# Tuning a minibinder against a Bacillota stress responsive protein

The target is a stress responsive protein from Bacillota, possibly a single domain of it.

Target sequence: MIKHIVMWNIKEELDLNRTRQTLKEKLEALMNTVESLKEISVGFNYNTSEAKRDIVLITSFSDKAGLDAYIIHPAHIEVGEYVRQVTQDRVVVDYEY

Starting binder, 92 residues: SLRDSFLELAQYIRQALNGKLPDIFYVQLDVYASILLRALRANSGDPEMRRFAKELAKLRKKLRKLIKKADKARAKSGGKPISAGAASAAAI

This is the structural model for those sequences.
């Protein structure tokens, strides 16, 4: 099993709440189309600390092949373009369990 | 399917080559292309997969030249190369 966890800030020039809501909807919709995606959770950070990220994505896959299938899936490629346009300060953790 | 992944990725790479995408997306497309090429070549018994692999390899070569051009342009402005974060950009 693999967890793929990503956190971002929303770009400063954009409306935080509206942008996070749109991003959440696009990310959660991946569950309907990407067969290899086992679990998805999107969270909005309520904390205002200087170390914060604004939004978290938590995903799970059976193995590396499932993660690769997600990466190259047309739906992921499309959402990825939007993510690049609206986010900054990306951090990521991938781990096996 | 691999066919659908190829069609979608090829469309985005062609948009990048035509100046229709921000350069911050180019490195992500290159990572996608490397993963998809590996999958297509693993299915090289299928003539369609071989054809897609040849076409994607051509598109990727052009994309990598575009990345070099973007990095060079950013260096002239004192900016960071778009390739600087490439190692961590495997997935959203």
């Amino acid at each position: 099993m693999i967890k793929h966890i990503v956190m971002w800030n929303i770009k400063e020039e954009l409306d935080l709440n509206r942008t996070r809501q749109t991003l959440k909807e696009k990310l959660e919709a991946l569950m309907n189309t990407v067969e290899s995606l086992k679990e998805i959770s999107v969270g909005f950070n309520y904390n205002t600390s200087e170390a914060k990220r604004d939004i978290v994505l938590i995903t799970s896959f059976s193995d590396k092949a499932g993660l690769d299938a997600y990466i190259i899936h047309p739906a992921h490629i499309e959402v990825g373009e939007y993510v690049r346009q609206v986010t900054q300060d990306r951090v990521v953790v991938d781990y096996e369990y | 399917s691999l066919r659908d992944s190829f069609l979608e990725l090829a469309q985005y790479i062609r948009q990048a080559l035509n100046g229709k995408l921000p350069d911050i997306f180019y490195v992500q497309l290159d990572v996608y292309a490397s993963i998809l090429l590996r999958a297509l070549r693993a299915n090289s018994g299928d003539p369609e997969m071989r054809r897609f692999a040849k076409e994607l390899a051509k598109l990727r070569k052009k994309l990598r030249k575009l990345i070099k051009k973007a990095d060079k342009a950013r260096a002239k402005s004192g900016g960071k190369p778009i390739s600087a974060g490439a190692a961590s950009a495997a997935a959203i």

The target's site is mostly helical. Nonpolar Ile71, Ile72, Pro74 and Ile77 are flanked by charged Asp68, Glu81 and Arg84, with strand residues His4 and Trp8 and loop residue Arg90 nearby. The binder meets it with two helices and its C-terminal loop.

All structures and binding outcomes here are computed, and none has been tested experimentally. Each variant makes substitutions in the current lead, the best binder so far.

## 1. Phe25→His + Gln28→Asp

Problem: In binder helix 2, Phe25 rests against target Glu81 and Arg84, and Gln28 hydrogen-bonds to that arginine. Does this pair of substitutions compromise binding relative to the start?

Solution: No, it is a large predicted improvement and becomes the current lead. His25 keeps the packing and hydrogen-bonds to target Arg84, while Asp28 forms a salt bridge with it. Binder Ile92 also reaches target Trp8. Charge pairing plausibly helps, though this variant cannot separate the substitutions.

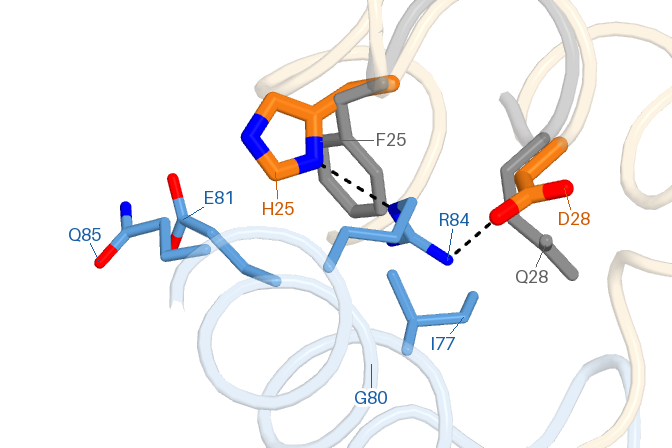
Binder Phe25→His + Gln28→Asp near target Glu81 and Arg84, with old side chains gray, new ones orange and target residues blue. Dashes in these pictures mark polar contacts in a single prediction; the text goes by what most predictions agree on, which may be fewer bonds.

## 2. Leu21→His + Leu36→Trp

Problem: Binder loop residue Leu21 grazes target Glu81, and Leu36 in helix 2 lies against target Ile72. Would this variant bind less well than the current lead?

Solution: Yes, much less well by prediction, and it is dropped. No reliable binding arrangement emerges. Tryptophan may be too bulky here, but either substitution could be responsible.

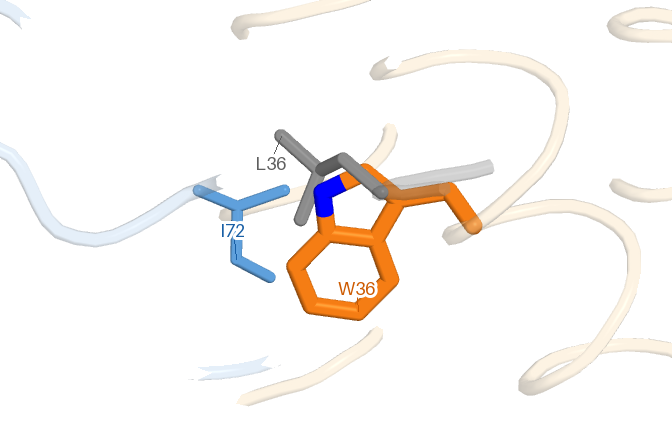
Binder Leu36→Trp beside target Ile72.

## 3. His25→Phe

Problem: Binder His25 touches target Glu81 and hydrogen-bonds to Arg84. A quick check on restoring phenylalanine: gain, loss, or wash?

Solution: A predicted gain, carried forward. Phe25 lies against target Gly80 and Glu81. Several contacts disappear, including that hydrogen bond, so the contacts do not readily explain the result. Only Asp28 now differs from the start, which credits it with the net improvement.

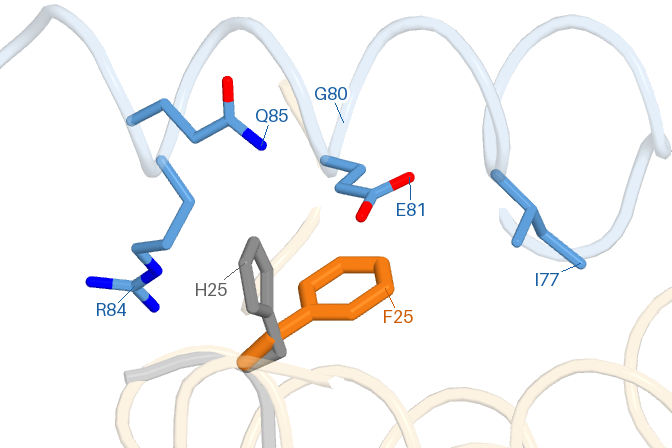
Binder His25→Phe near target Gly80, Glu81 and Arg84.

## 4. Tyr32→Thr + Ala90→Leu

Problem: Tyr32 in binder helix 2 covers target Ile71, His76 and Ile77, while Ala90 in the terminal loop skims target His76 and Arg90. After these substitutions, does binding go down?

Solution: Yes, predicted binding falls sharply, so the lead stands. Thr32 touches target Ile72 and Ile77 but misses Ile71 and His76, and binder Leu90 makes little contact. Losing the broad aromatic ring is a likely cause.

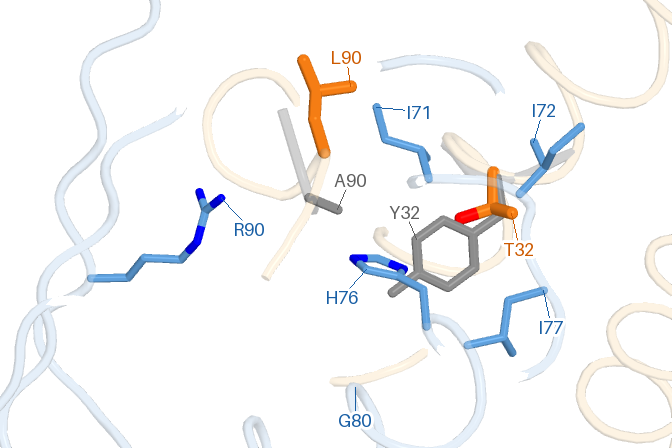
Binder Tyr32→Thr + Ala90→Leu near target Ile71, His76, Ile77 and Arg90.

## 5. Ala91→Gly

Problem: Binder loop residue Ala91 touches target Ile71, and its backbone hydrogen-bonds to target Arg90. If built, would this variant beat the current lead?

Solution: Probably not; they are predicted to be about even, and alanine stays. Glycine gives up the packing but keeps the backbone bond, suggesting that the methyl group adds little.

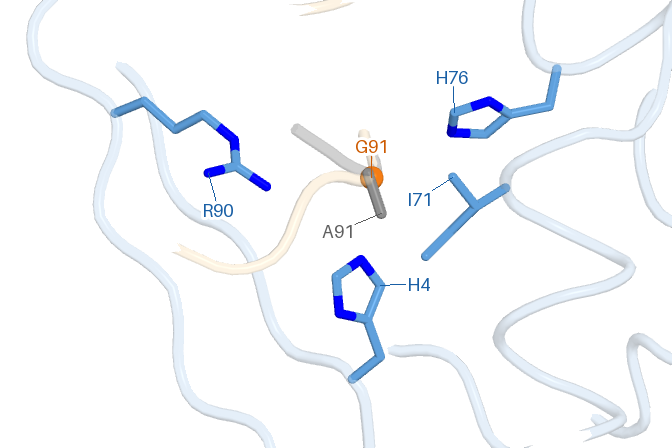
Binder Ala91→Gly near target Ile71 and Arg90.

## 6. Leu36→Phe + Ala89→Pro

Problem: Binder Leu36 contacts target Ile72, and the loop backbone at binder Ala89 hydrogen-bonds to target Arg90. Does this pair compromise binding?

Solution: Yes, the predicted loss is large, and neither is kept. Phe36 still meets target Ile72, but Pro89 has no lasting contact, and binder Ser5 loses its hydrogen bond to that isoleucine. Proline may restrict the loop, or the larger ring may shift the helices.

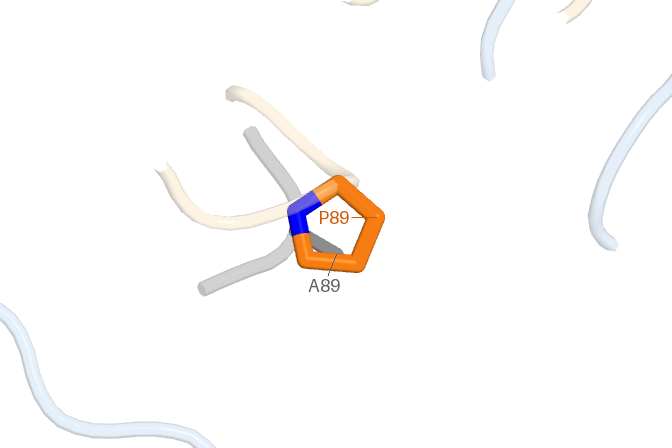
Binder Ala89→Pro, with no target residue close enough to draw.

## 7. Ser5→Ala

Problem: Ser5 in binder helix 1 touches target Ile72 and hydrogen-bonds to its backbone. Would the alanine variant bind less well?

Solution: Yes, it is expected to, so serine stays. Ala5 keeps the packing but lacks the hydroxyl needed for the hydrogen bond, which probably explains the loss. Binder Phe25 also slips off target Gly80.

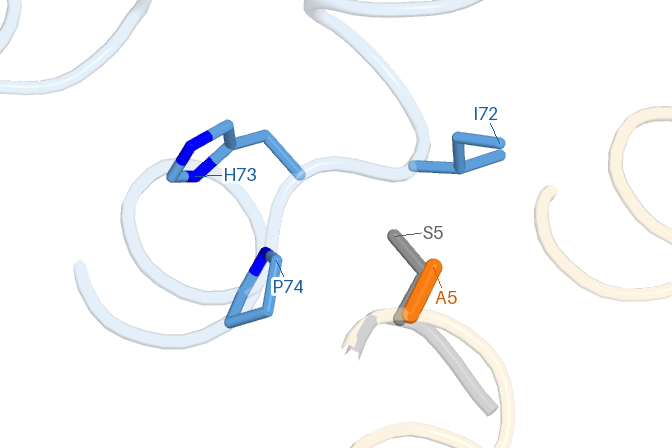
Binder Ser5→Ala near target Ile72, His73 and Pro74.

## 8. Phe25→Val + Ile35→Met

Problem: In binder helix 2, Phe25 meets target Gly80 and Glu81, and Ile35 nestles against target Asp68, Ile71 and Ile72. Is this pair a gain, a loss, or a wash?

Solution: A large predicted loss, and the lead is unchanged. The complex is too uncertain to assign contacts. Valine may cover too little surface, and flexible methionine may fit less snugly than isoleucine.

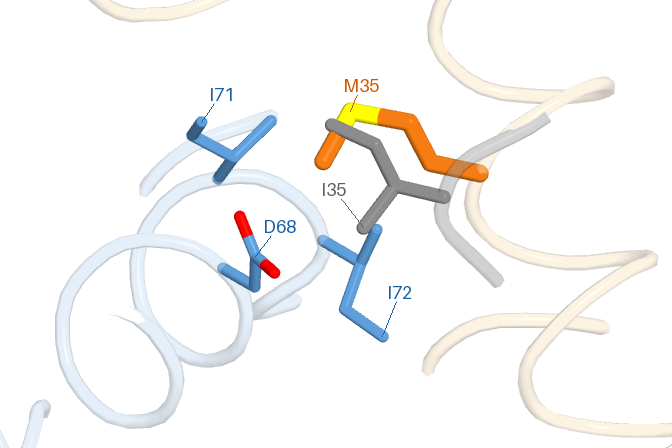
Binder Ile35→Met near target Asp68, Ile71 and Ile72.

## 9. Ser5→Tyr + Ile35→Trp

Problem: Binder Ser5 and Ile35 both touch target Ile72, with the serine bonding to its backbone. Does binding drop with aromatic rings at both positions?

Solution: Yes, modeled binding drops steeply, and the variant is set aside. It finds no dependable placement on the target, perhaps because the large rings crowd this patch.

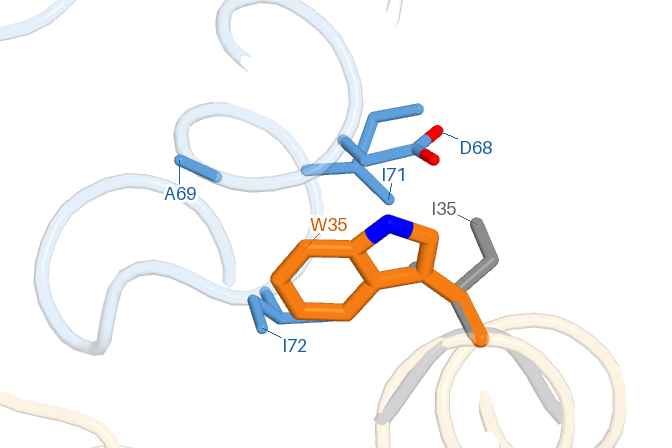
Binder Ile35→Trp near target Asp68, Ile71 and Ile72, with the variant superimposed on the earlier design's pose.

## 10. Phe25→Val + Ile35→His

Problem: Binder Phe25 covers target Gly80 and Glu81, and binder Ile35 meets target Asp68, Ile71 and Ile72. Assuming it were built, would this variant beat the current lead?

Solution: Probably not; it is predicted to fall far short and is discarded. Its contacts are uncertain. Polar histidine may suit the target isoleucines poorly, although Val25, shared with variant 8, could explain both results.

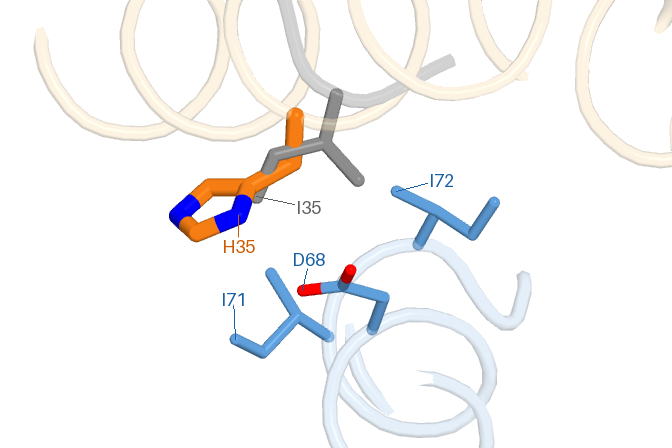
Binder Ile35→His near target Asp68, Ile71 and Ile72.

## 11. Ser5→Gln + Tyr32→Leu

Problem: Binder Ser5 hydrogen-bonds to target Ile72, and binder Tyr32 spans target Ile71, His76 and Ile77. Does replacing both compromise binding?

Solution: Yes, severely in the prediction, so both originals stay. No trustworthy complex emerges. Glutamine may be too long to reproduce serine's bond, and leucine lacks tyrosine's flat face.

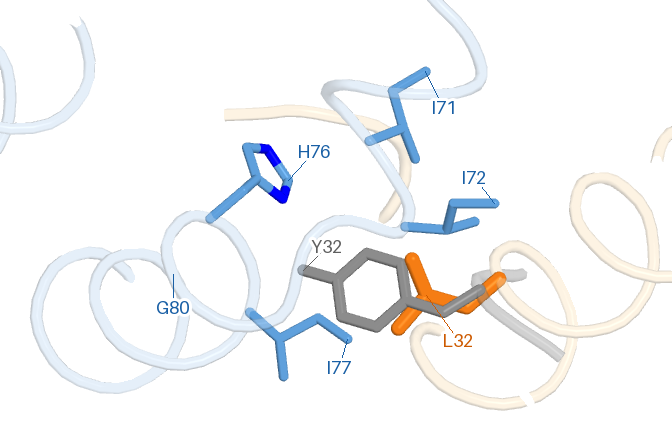
Binder Tyr32→Leu near target Ile71, His76 and Ile77.

## 12. Tyr12→Arg

Problem: Tyr12 in binder helix 1 touches target Ile77 and Glu78 and hydrogen-bonds to Glu81. Would the arginine variant bind less well?

Solution: No, it is predicted to bind better and becomes the current lead. Arg12 forms a salt bridge with target Glu81, while binder Phe25 trades target Gly80 for Arg84 and Gln85. A positive charge likely suits this acidic edge.

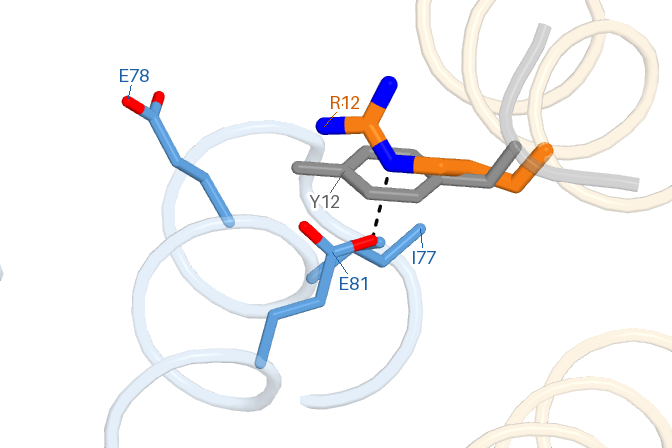
Binder Tyr12→Arg near target Ile77, Glu78 and Glu81.

## 13. Leu2→His

Problem: Leu2, early in binder helix 1, only brushes target Ile72. A quick check on histidine: gain, loss, or wash?

Solution: A predicted wash, so leucine remains. His2 makes equally little contact, suggesting that this position lies outside the working interface.

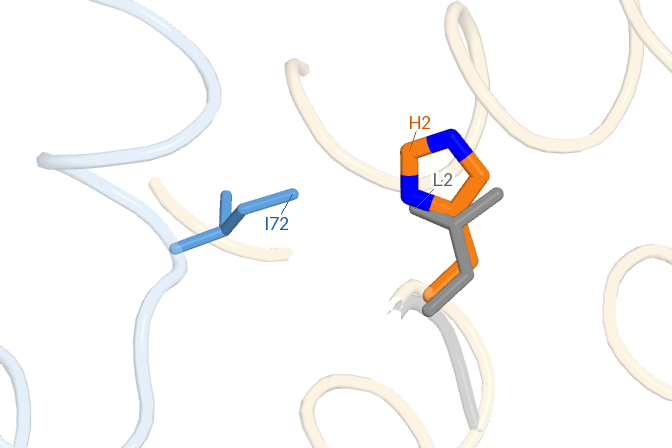
Binder Leu2→His near target Ile72.

## 14. Ser5→Tyr + Ile35→Lys

Problem: Binder Ser5 bonds to the backbone of target Ile72, and binder Ile35 sits against target Asp68, Ile71 and Ile72. After these substitutions, does binding go down?

Solution: Yes, computed binding falls a long way, and the lead holds. Tyr5 touches target Ile72, His73 and Pro74 without the hydrogen bond. Lys35 forms a salt bridge with target Asp68 but leaves Ile72. The new contacts apparently cannot repay those lost.

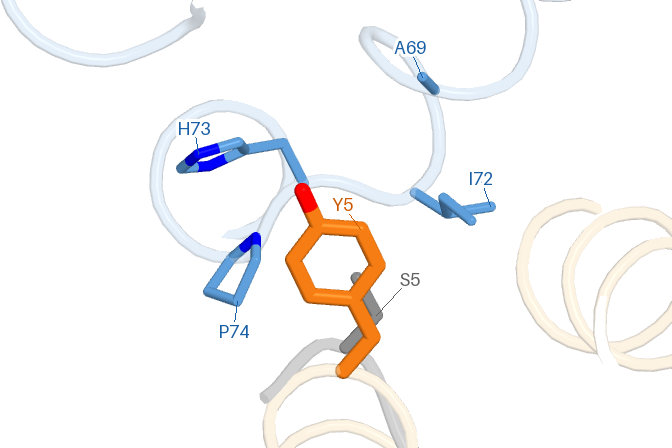
Binder Ser5→Tyr near target Ile72, His73 and Pro74.

## 15. Glu8→Thr + Leu9→Ile

Problem: In binder helix 1, Glu8 lies against target Pro74 and Ile77, while Leu9 scarcely reaches the latter. If built, would this variant beat the current lead?

Solution: Most likely, yes; predicted binding improves, and both substitutions are kept. Thr8 preserves glutamate's contacts, and Ile9 settles against target Ile72 and Ile77. Fuller nonpolar packing, less charge beside this patch, or both may help.

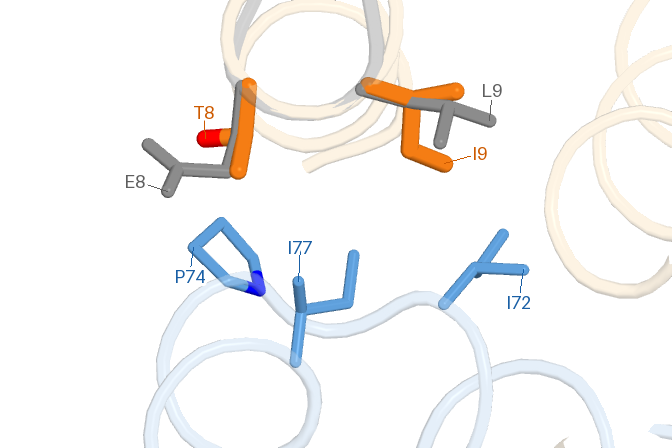
Binder Glu8→Thr + Leu9→Ile near target Ile72, Pro74 and Ile77.

## 16. Ile9→Glu + Ala90→Gln

Problem: Binder Ile9 contacts target Ile72 and Ile77, while binder Ala90 grazes target His76. Does this pair compromise binding?

Solution: Yes, predicted binding weakens, and the pair is dropped. Glu9 only skims target Ile77, and Gln90 hardly reaches target Arg90. Exchanging nonpolar packing for a charge is the likelier cause, though it is not isolated.

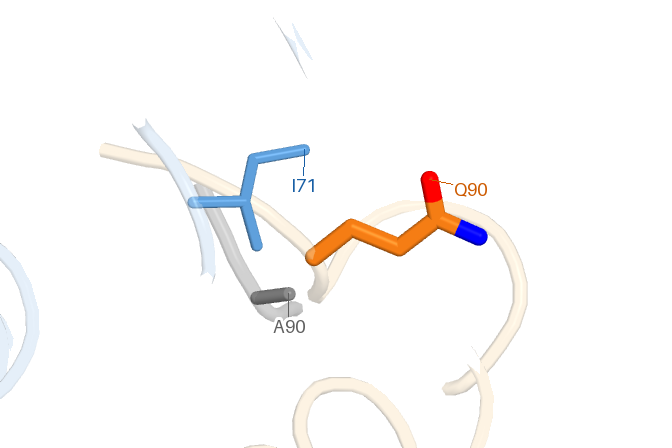
Binder Ala90→Gln near target Ile71.

## 17. Ser5→Leu + Ile35→Tyr

Problem: Binder Ser5 hydrogen-bonds to target Ile72, which binder Ile35 also touches, along with target Asp68 and Ile71. Would this variant bind less well?

Solution: Yes, far less well by prediction, and it is not kept. Leu5 touches target Ile72 and Pro74 without the hydrogen bond, and Tyr35 retains isoleucine's partners. Binder Thr8 and Ile9 both lose contacts, suggesting that the added bulk displaces helix 1.

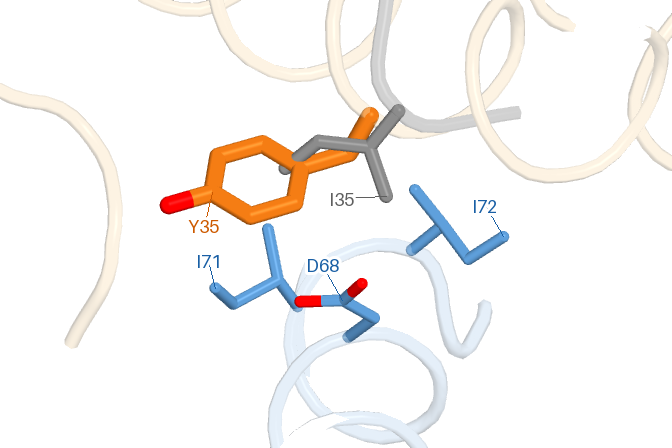
Binder Ile35→Tyr near target Asp68, Ile71 and Ile72.

## 18. Phe25→His + Phe52→Tyr

Problem: Binder Phe25 covers target Glu81, Arg84 and Gln85, while Phe52 in binder helix 3 has no consistent target contact. Gain, loss, or wash?

Solution: A predicted wash, leaving the lead in place. His25 keeps target Glu81 and Arg84 but loses Gln85, and Tyr52 stays off the interface. Phenylalanine's advantage in variant 3 may depend on its surroundings, or Tyr52 may offset a loss.

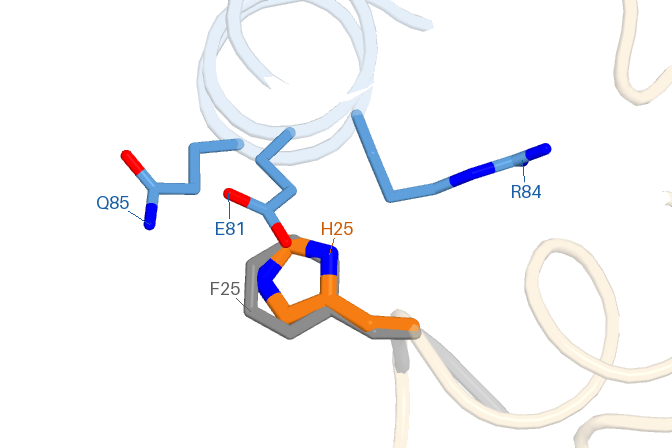
Binder Phe25→His near target Glu81, Arg84 and Gln85.

## What this target wants

The best design is variant 15, carrying Glu8→Thr + Leu9→Ile + Tyr12→Arg + Gln28→Asp. It is predicted to bind far better than the start, with a confidently modeled interface.

Final sequence: SLRDSFLTIAQRIRQALNGKLPDIFYVDLDVYASILLRALRANSGDPEMRRFAKELAKLRKKLRKLIKKADKARAKSGGKPISAGAASAAAI

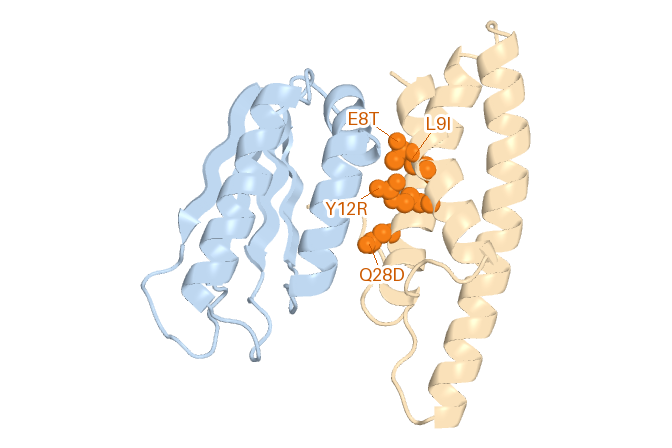
The final complex, with the target pale blue, the binder pale orange and side chains that differ from the start as orange spheres.

The predictions favor complementary charges at the site's edge: binder Asp28 for target Arg84, and binder Arg12 for target Glu81. They also favor a small hydrogen-bonding serine at binder position 5 and a ring at 25, preferably phenylalanine.

Over target Ile71, Ile72, Pro74 and Ile77, they favor close, largely nonpolar packing from binder Thr8, Ile9, Tyr32, Ile35 and Leu36, although these positions change only in paired substitutions. Binder Ile92 tucks against target Trp8, Leu27, Val79 and Val83, and binder Arg38 pairs with target Asp68, but neither is varied.

With the same caution about pairs, the predictions argue against bulk at binder positions 5, 35 and 36, charge at 9 or 35, a smaller side chain at 32, and proline at 89.